# Fitting a helical minibinder to a DUF2489 protein

The site considered here, on a DUF2489 domain-containing protein from Hyphomicrobiales, poses a problem of mixed chemistry. A helix and its neighbouring loop display hydrophobic side chains among lysines, arginines and aspartates, so a binder must cover nonpolar surface while leaving charges paired or in water.

The target sequence is: MSAQESPSAGPDGHPAVAAYKAVLREVLEKRPSGMRRRLAEALERNPSFVSQIANPAYPTPIPVAHVETILEICHFSAAERARFLAAYEEAHPRRARRPAEARRHRTLALRLPDFEDAKKNKAMDDMIHDLVARIAKLVED

The starting minibinder, of 74 residues, is: SLDELADALRRIIRAIARGDDARARRVAEGNEDLVELFKSGKRLVREYGISPRDVLRSMLSAVSAYKEALRASQ

Backbone model:
Amino acid sequence: MSAQESPSAGPDGHPAVAAYKAVLREVLEKRPSGMRRRLAEALERNPSFVSQIANPAYPTPIPVAHVETILEICHFSAAERARFLAAYEEAHPRRARRPAEARRHRTLALRLPDFEDAKKNKAMDDMIHDLVARIAKLVED
Amino acid sequence: SLDELADALRRIIRAIARGDDARARRVAEGNEDLVELFKSGKRLVREYGISPRDVLRSMLSAVSAYKEALRASQ
Repeated sequence: MSAQESPSAGPDGHPAVAAYKAVLREVLEKRPSGMRRRLAEALERNPSFVSQIANPAYPTPIPVAHVETILEICHFSAAERARFLAAYEEAHPRRARRPAEARRHRTLALRLPDFEDAKKNKAMDDMIHDLVARIAKLVED
Repeated sequence: SLDELADALRRIIRAIARGDDARARRVAEGNEDLVELFKSGKRLVREYGISPRDVLRSMLSAVSAYKEALRASQ
């Protein structure tokens, strides 16, 4: 209940969210047609999602996990990047960090067989680490 | 999906266990990450003599742990 907030449509809510979305919209307007489609493909989202994140009237914030991809795909200049990130940090102080570092990293504890052979144990450990590092890519499709 | 990944890993390792490396390769083909996992799984079985059962169990345990951690963080 106390954590729930239902902002009014558009003009009353989210000035910092609207601000960074306006920066994104301005950047997209300067780019060749097709950039919105490329961004949707890079984010692995439908075009409606791109329209929502680029429209300051929609209150839905841009997920921090997408920020670096947006900045790279849309070719933000240093000045454009600075403007976007300043407004992003104002809107989301707890989320404001480098987009590449926003990926969640978790430590998993696994019980693996002990082959009583250091070479076998290391080879298994290396394969499992490689599998875990690849899981996100393998299932994002 | 994670279920599809688990199925692919089962097919790959079970084919290696039967000596049908060509079939294992075909399951992985088209996905660069699966190809690398196929190579690693084959090396563990053929070069290190680790049983295919242990390789597959360990892989599936890691997939399951990832799935559980993802659900817990939702």

All structures here are computed, so every effect on binding is a prediction, not a measurement. Each trial makes one mutation in the current lead, initially the starting design. Every residue numbered above 100 belongs to the target, and all others named belong to the binder.

## Trial 1: Val63Ile

Val63, on binder helix 4, only grazes target Ile135. With isoleucine in its place, predicted binding is about the same, and the lead stands. The contact remains marginal, suggesting that one more carbon buries little extra surface.

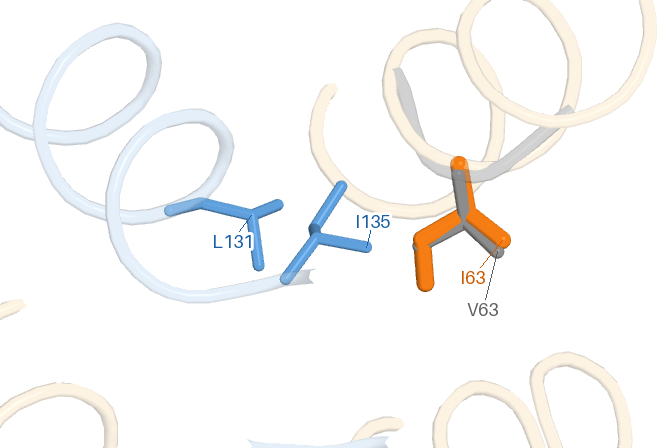
Val63Ile beside Leu131 and Ile135, with the old side chain gray, the new one orange and target residues blue. Dashes in these pictures mark polar contacts in a single prediction; some don't hold up in repeat predictions, and the text doesn't count them.

## Trial 2: Leu5Ile

Leu5, on helix 1, rests against target Leu138 and Val139. The isoleucine variant is roughly level by the score and is not retained. Both contacts persist, although binder Ser58 leaves Ile128, so either isomer appears to suit this nonpolar patch.

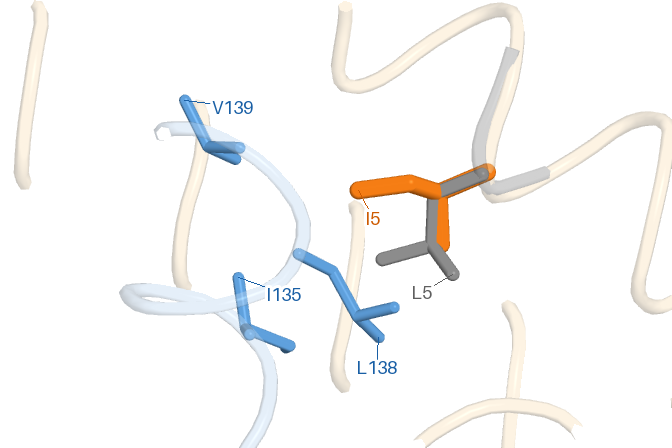
Leu5Ile with target Ile135, Leu138 and Val139.

## Trial 3: Val55Arg

Arginine replaces Val55, a helix 4 residue in light contact with target Met124 and Met127. Predicted binding is far weaker. No reliable bound arrangement emerges, probably because a long, charged side chain is hard to accommodate beside two methionines.

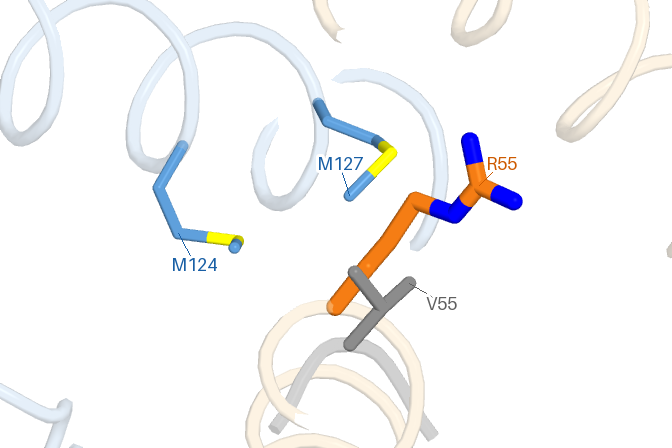
Val55Arg with target Met124 and Met127.

## Trial 4: Ile50Asp

Ile50, in the loop between helices 3 and 4, lies against target Phe115 and Lys120. The aspartate variant is far inferior by the score. The complex cannot be modelled with confidence; any attraction to the lysine presumably fails to repay the loss of nonpolar contact with the phenylalanine.

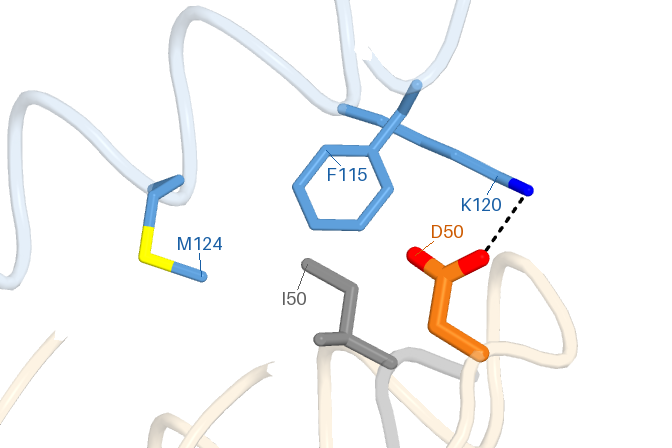
Ile50Asp with target Phe115, Lys120 and Met124.

## Trial 5: Val35Arg

Val35, on helix 3, has no consistent contact with the target. Changing it to arginine makes predicted binding much weaker. Arg35 finds no steady partner either, but binder Asp33 loses its salt bridge to Arg134 and Leu5 leaves Leu138, while contacts form at Val132 and Ile135. The effect seems indirect, perhaps a disturbance of the binder's own helical packing.

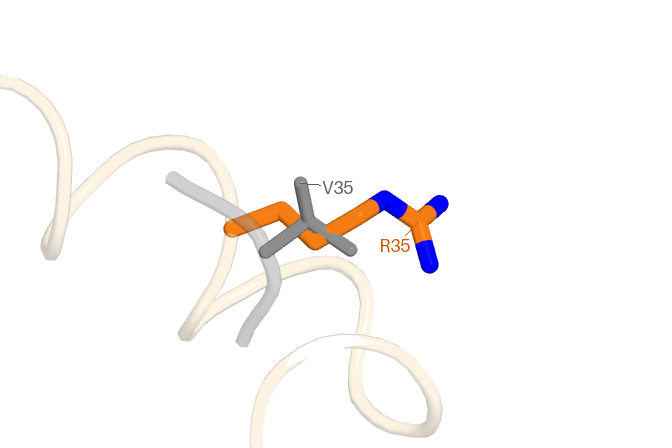
Val35Arg, with the old binder overlaid on the new pose and no target residue near enough to draw.

## Trial 6: Leu37Ile

Leu37, on helix 3, meets target Leu131 and Arg134. Isoleucine leaves predicted binding essentially unchanged, and leucine stays. Ile37 keeps both partners and adds Asp130, which suggests some tolerance for different aliphatic branching.

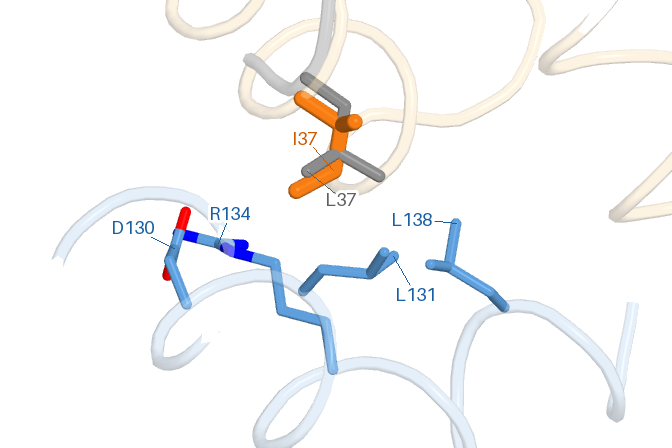
Leu37Ile with target Asp130, Leu131, Arg134 and Leu138.

## Trial 7: Ile50Asn

Asparagine takes the place of Ile50, the loop residue touching target Phe115 and Lys120. By the score, the result is greatly inferior to the current lead. Its placement on the target is uncertain. Since asparagine is neutral, negative charge alone is unlikely to explain the aspartate result.

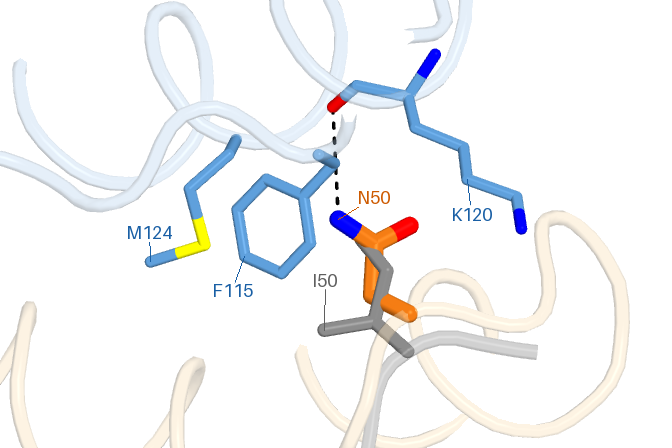
Ile50Asn with target Phe115, Lys120 and Met124.

## Trial 8: Leu9Tyr

Leu9, on helix 1, brushes target Leu131. With tyrosine, predicted binding is weaker. Tyr9 only skims Met127, and despite gains elsewhere, binder Asp33 and Leu34 lose Leu138 while Ser58 loses Ile128. The larger ring may shift the helices without adding a firm contact of its own.

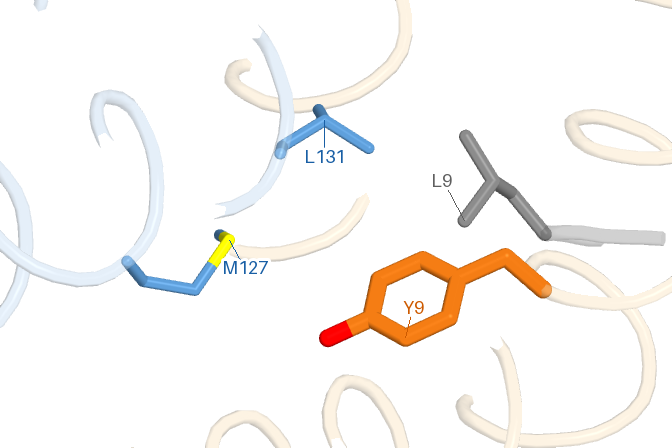
Leu9Tyr with target Met127 and Leu131.

## Trial 9: Ile50Gln

This mutation exchanges Ile50, the loop's contact with target Phe115 and Lys120, for glutamine. Predicted binding is far weaker, and no dependable pose is found. All three polar replacements fare alike despite differing in length and charge, pointing to a need for hydrophobic packing here.

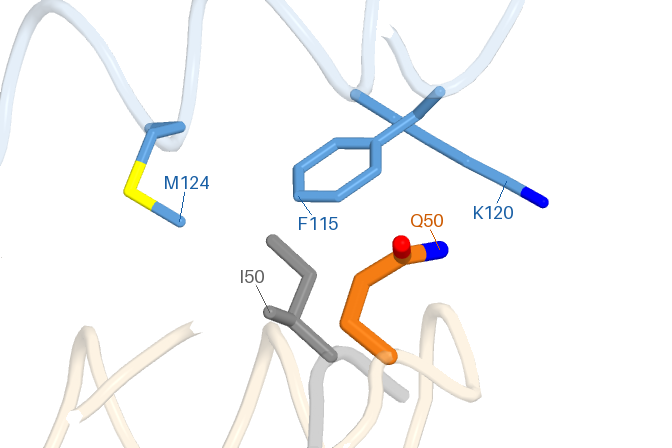
Ile50Gln with target Phe115, Lys120 and Met124.

## Trial 10: Leu37Tyr

Tyrosine replaces Leu37 where helix 3 meets target Leu131 and Arg134. The variant is inferior by the score. Tyr37 keeps those partners, touches Asp130 and hydrogen-bonds to its backbone. Among other shifts, however, Asp33 loses its salt bridge to Lys137, and both Asp33 and Leu5 leave Leu138. As isoleucine is tolerated, the ring's bulk plausibly costs more than the hydrogen bond returns.

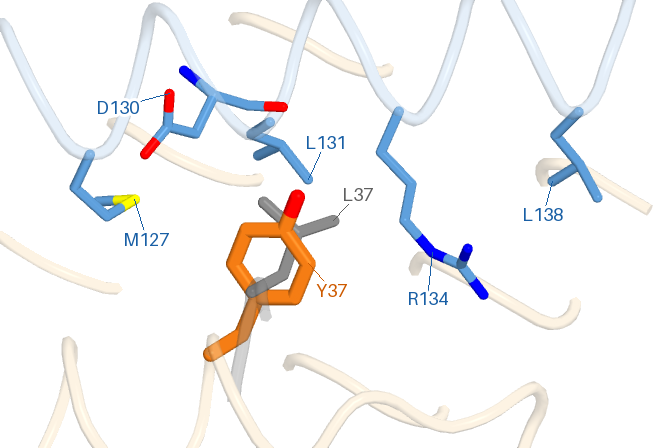
Leu37Tyr with target Met127, Asp130, Leu131, Arg134 and Leu138.

## Trial 11: Val63Trp

Val63, which scarcely reaches target Ile135 from helix 4, becomes tryptophan. Predicted binding is much weaker. Yet Trp63 packs against Leu131 and Ile135, and helix 4 gains Val132 and Val139, while some contacts with Ile128 and Leu138 disappear. These exchanges do not readily explain so large a drop; the indole may crowd a space that admits isoleucine.

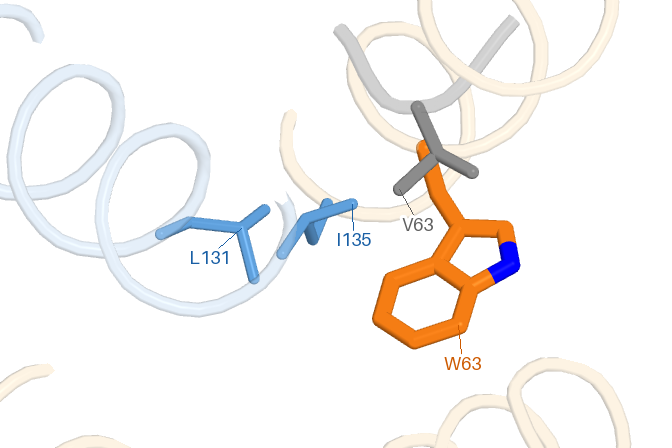
Val63Trp with target Leu131 and Ile135.

## Trial 12: Ser58Trp

Ser58, on helix 4, sits against target Met124 and Ile128. Tryptophan here gives a design far inferior by the score. No trustworthy pose results, probably because the chains approach too closely at this point to admit so large a ring.

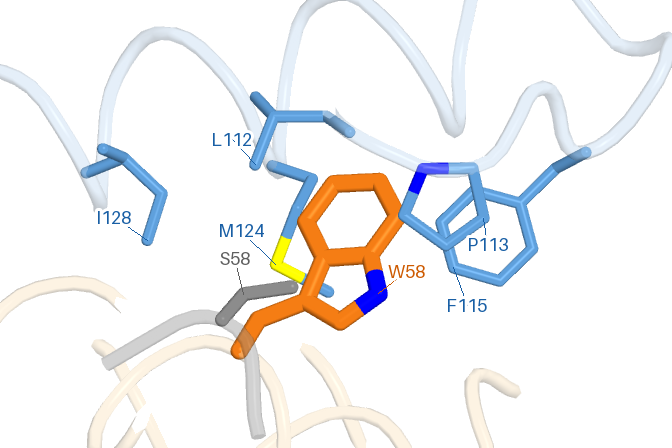
Ser58Trp with target Leu112, Pro113, Phe115, Met124 and Ile128.

## Trial 13: Tyr66Met

Tyr66, on helix 4, leans on target Ile135. The methionine variant is comparable by the score, so tyrosine remains. Met66 touches Leu108, Ile135 and Ala136, while other binder residues gain contacts at Ile135 and lose them at Leu138 and Val139. The aromatic ring appears dispensable.

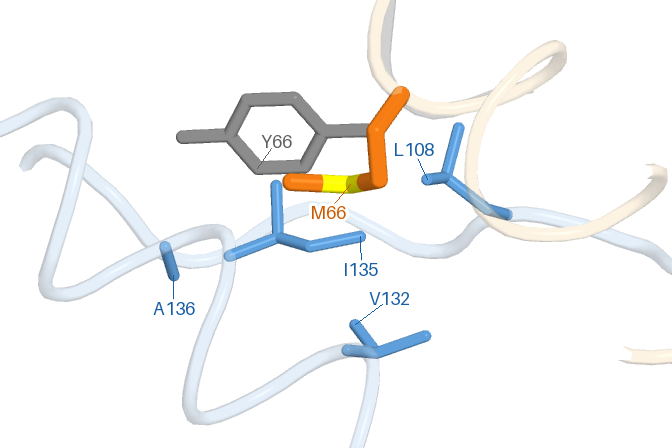
Tyr66Met with target Leu108, Val132, Ile135 and Ala136.

## Trial 14: Leu5Phe

Phenylalanine replaces Leu5, the helix 1 residue against target Leu138 and Val139. Predicted binding is stronger, and this variant becomes the current lead. Phe5 keeps only Leu138, but binder Leu2 and Val63 now pack against Ile135, and Tyr66 hydrogen-bonds to Arg106. Asp33 and Leu34 leave Leu138, and Ser58 leaves Ile128. The ring may fill this edge better than leucine or isoleucine, although similar shifts accompany rejected mutations, so the contacts do not settle the cause.

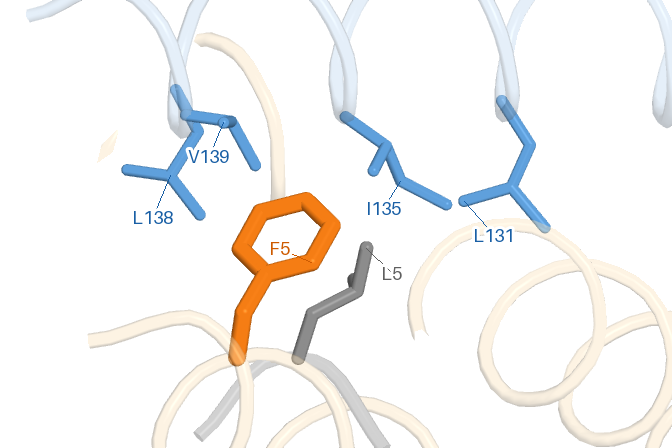
Leu5Phe with target Leu131, Ile135, Leu138 and Val139.

## Trial 15: Ala69Leu

In the lead carrying Phe5, Ala69 of helix 4 makes only glancing contact with target Arg106 and Leu108. The leucine variant is superior by the score and is carried forward. Leu69 packs against both residues, although Tyr66 loses its hydrogen bond to Arg106 and Tyr48 a contact with Lys120. Leucine probably spans a gap to the target loop, covering Leu108 and the arginine's aliphatic stem.

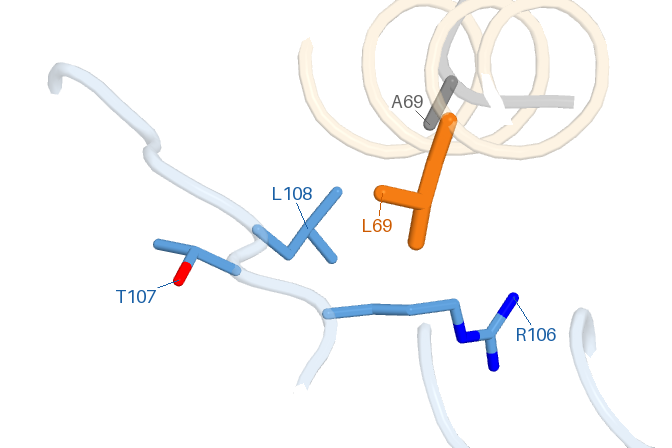
Ala69Leu with target Arg106, Thr107 and Leu108.

## Trial 16: Glu36Ala

Glu36, on helix 3 of the doubly mutated lead, lies against target Arg134. Shortening it to alanine leaves predicted binding about the same, and glutamate is kept. Ala36 hardly reaches Asp130 and Arg134; Tyr66 regains its hydrogen bond to Arg106, and Asp54 leaves Pro113. The glutamate's contact seems to contribute little.

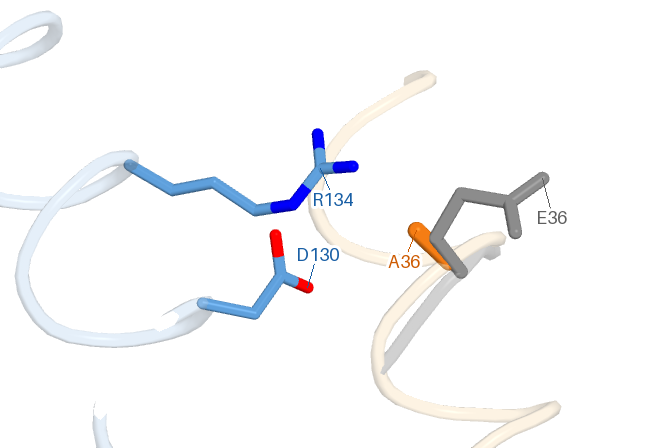
Glu36Ala with target Asp130 and Arg134.

## The resulting design: Leu5Phe + Ala69Leu

The best design overall carries Leu5Phe + Ala69Leu. It is far superior to the start by the score, and its interface is modelled with confidence.

Its sequence is: SLDEFADALRRIIRAIARGDDARARRVAEGNEDLVELFKSGKRLVREYGISPRDVLRSMLSAVSAYKELLRASQ

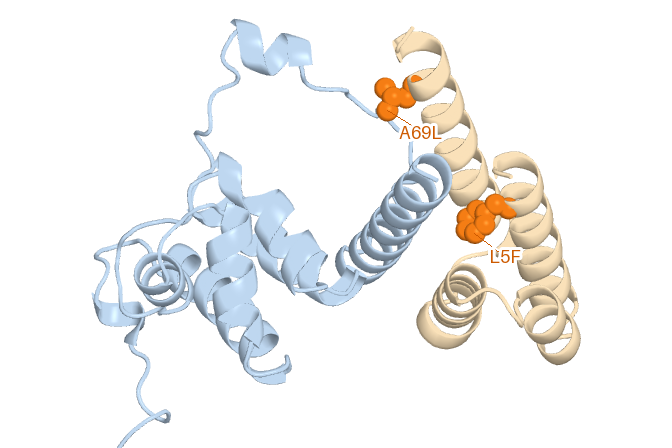
The final complex, with the target pale blue, the binder pale orange and the side chains of Leu5Phe + Ala69Leu as orange spheres.

## What the target wants from a binder

The predictions favor a largely hydrophobic face along the target helix. Binder Leu37, Leu44 and Met59 cover the stretch around Met124, Met127 and Leu131, while Leu2, Val63, Tyr66 and Leu70 cover Ile135 and Val139. Nonpolar Ile50 meets Phe115, and Asp33 pairs with Arg134 at the rim. Added nonpolar bulk is favored at two peripheral positions: phenylalanine at 5, against Leu138, and leucine at 69, against Arg106 and Leu108.

Elsewhere, the predictions favor a small residue at 58 and modest aliphatic ones at 37 and 63, while tolerating methionine at 66 and alanine at 36. They disfavor polar residues at 50, arginine at 35 or 55, tyrosine at 9 or 37, and tryptophan at 58 or 63, even where the larger side chain makes new contacts.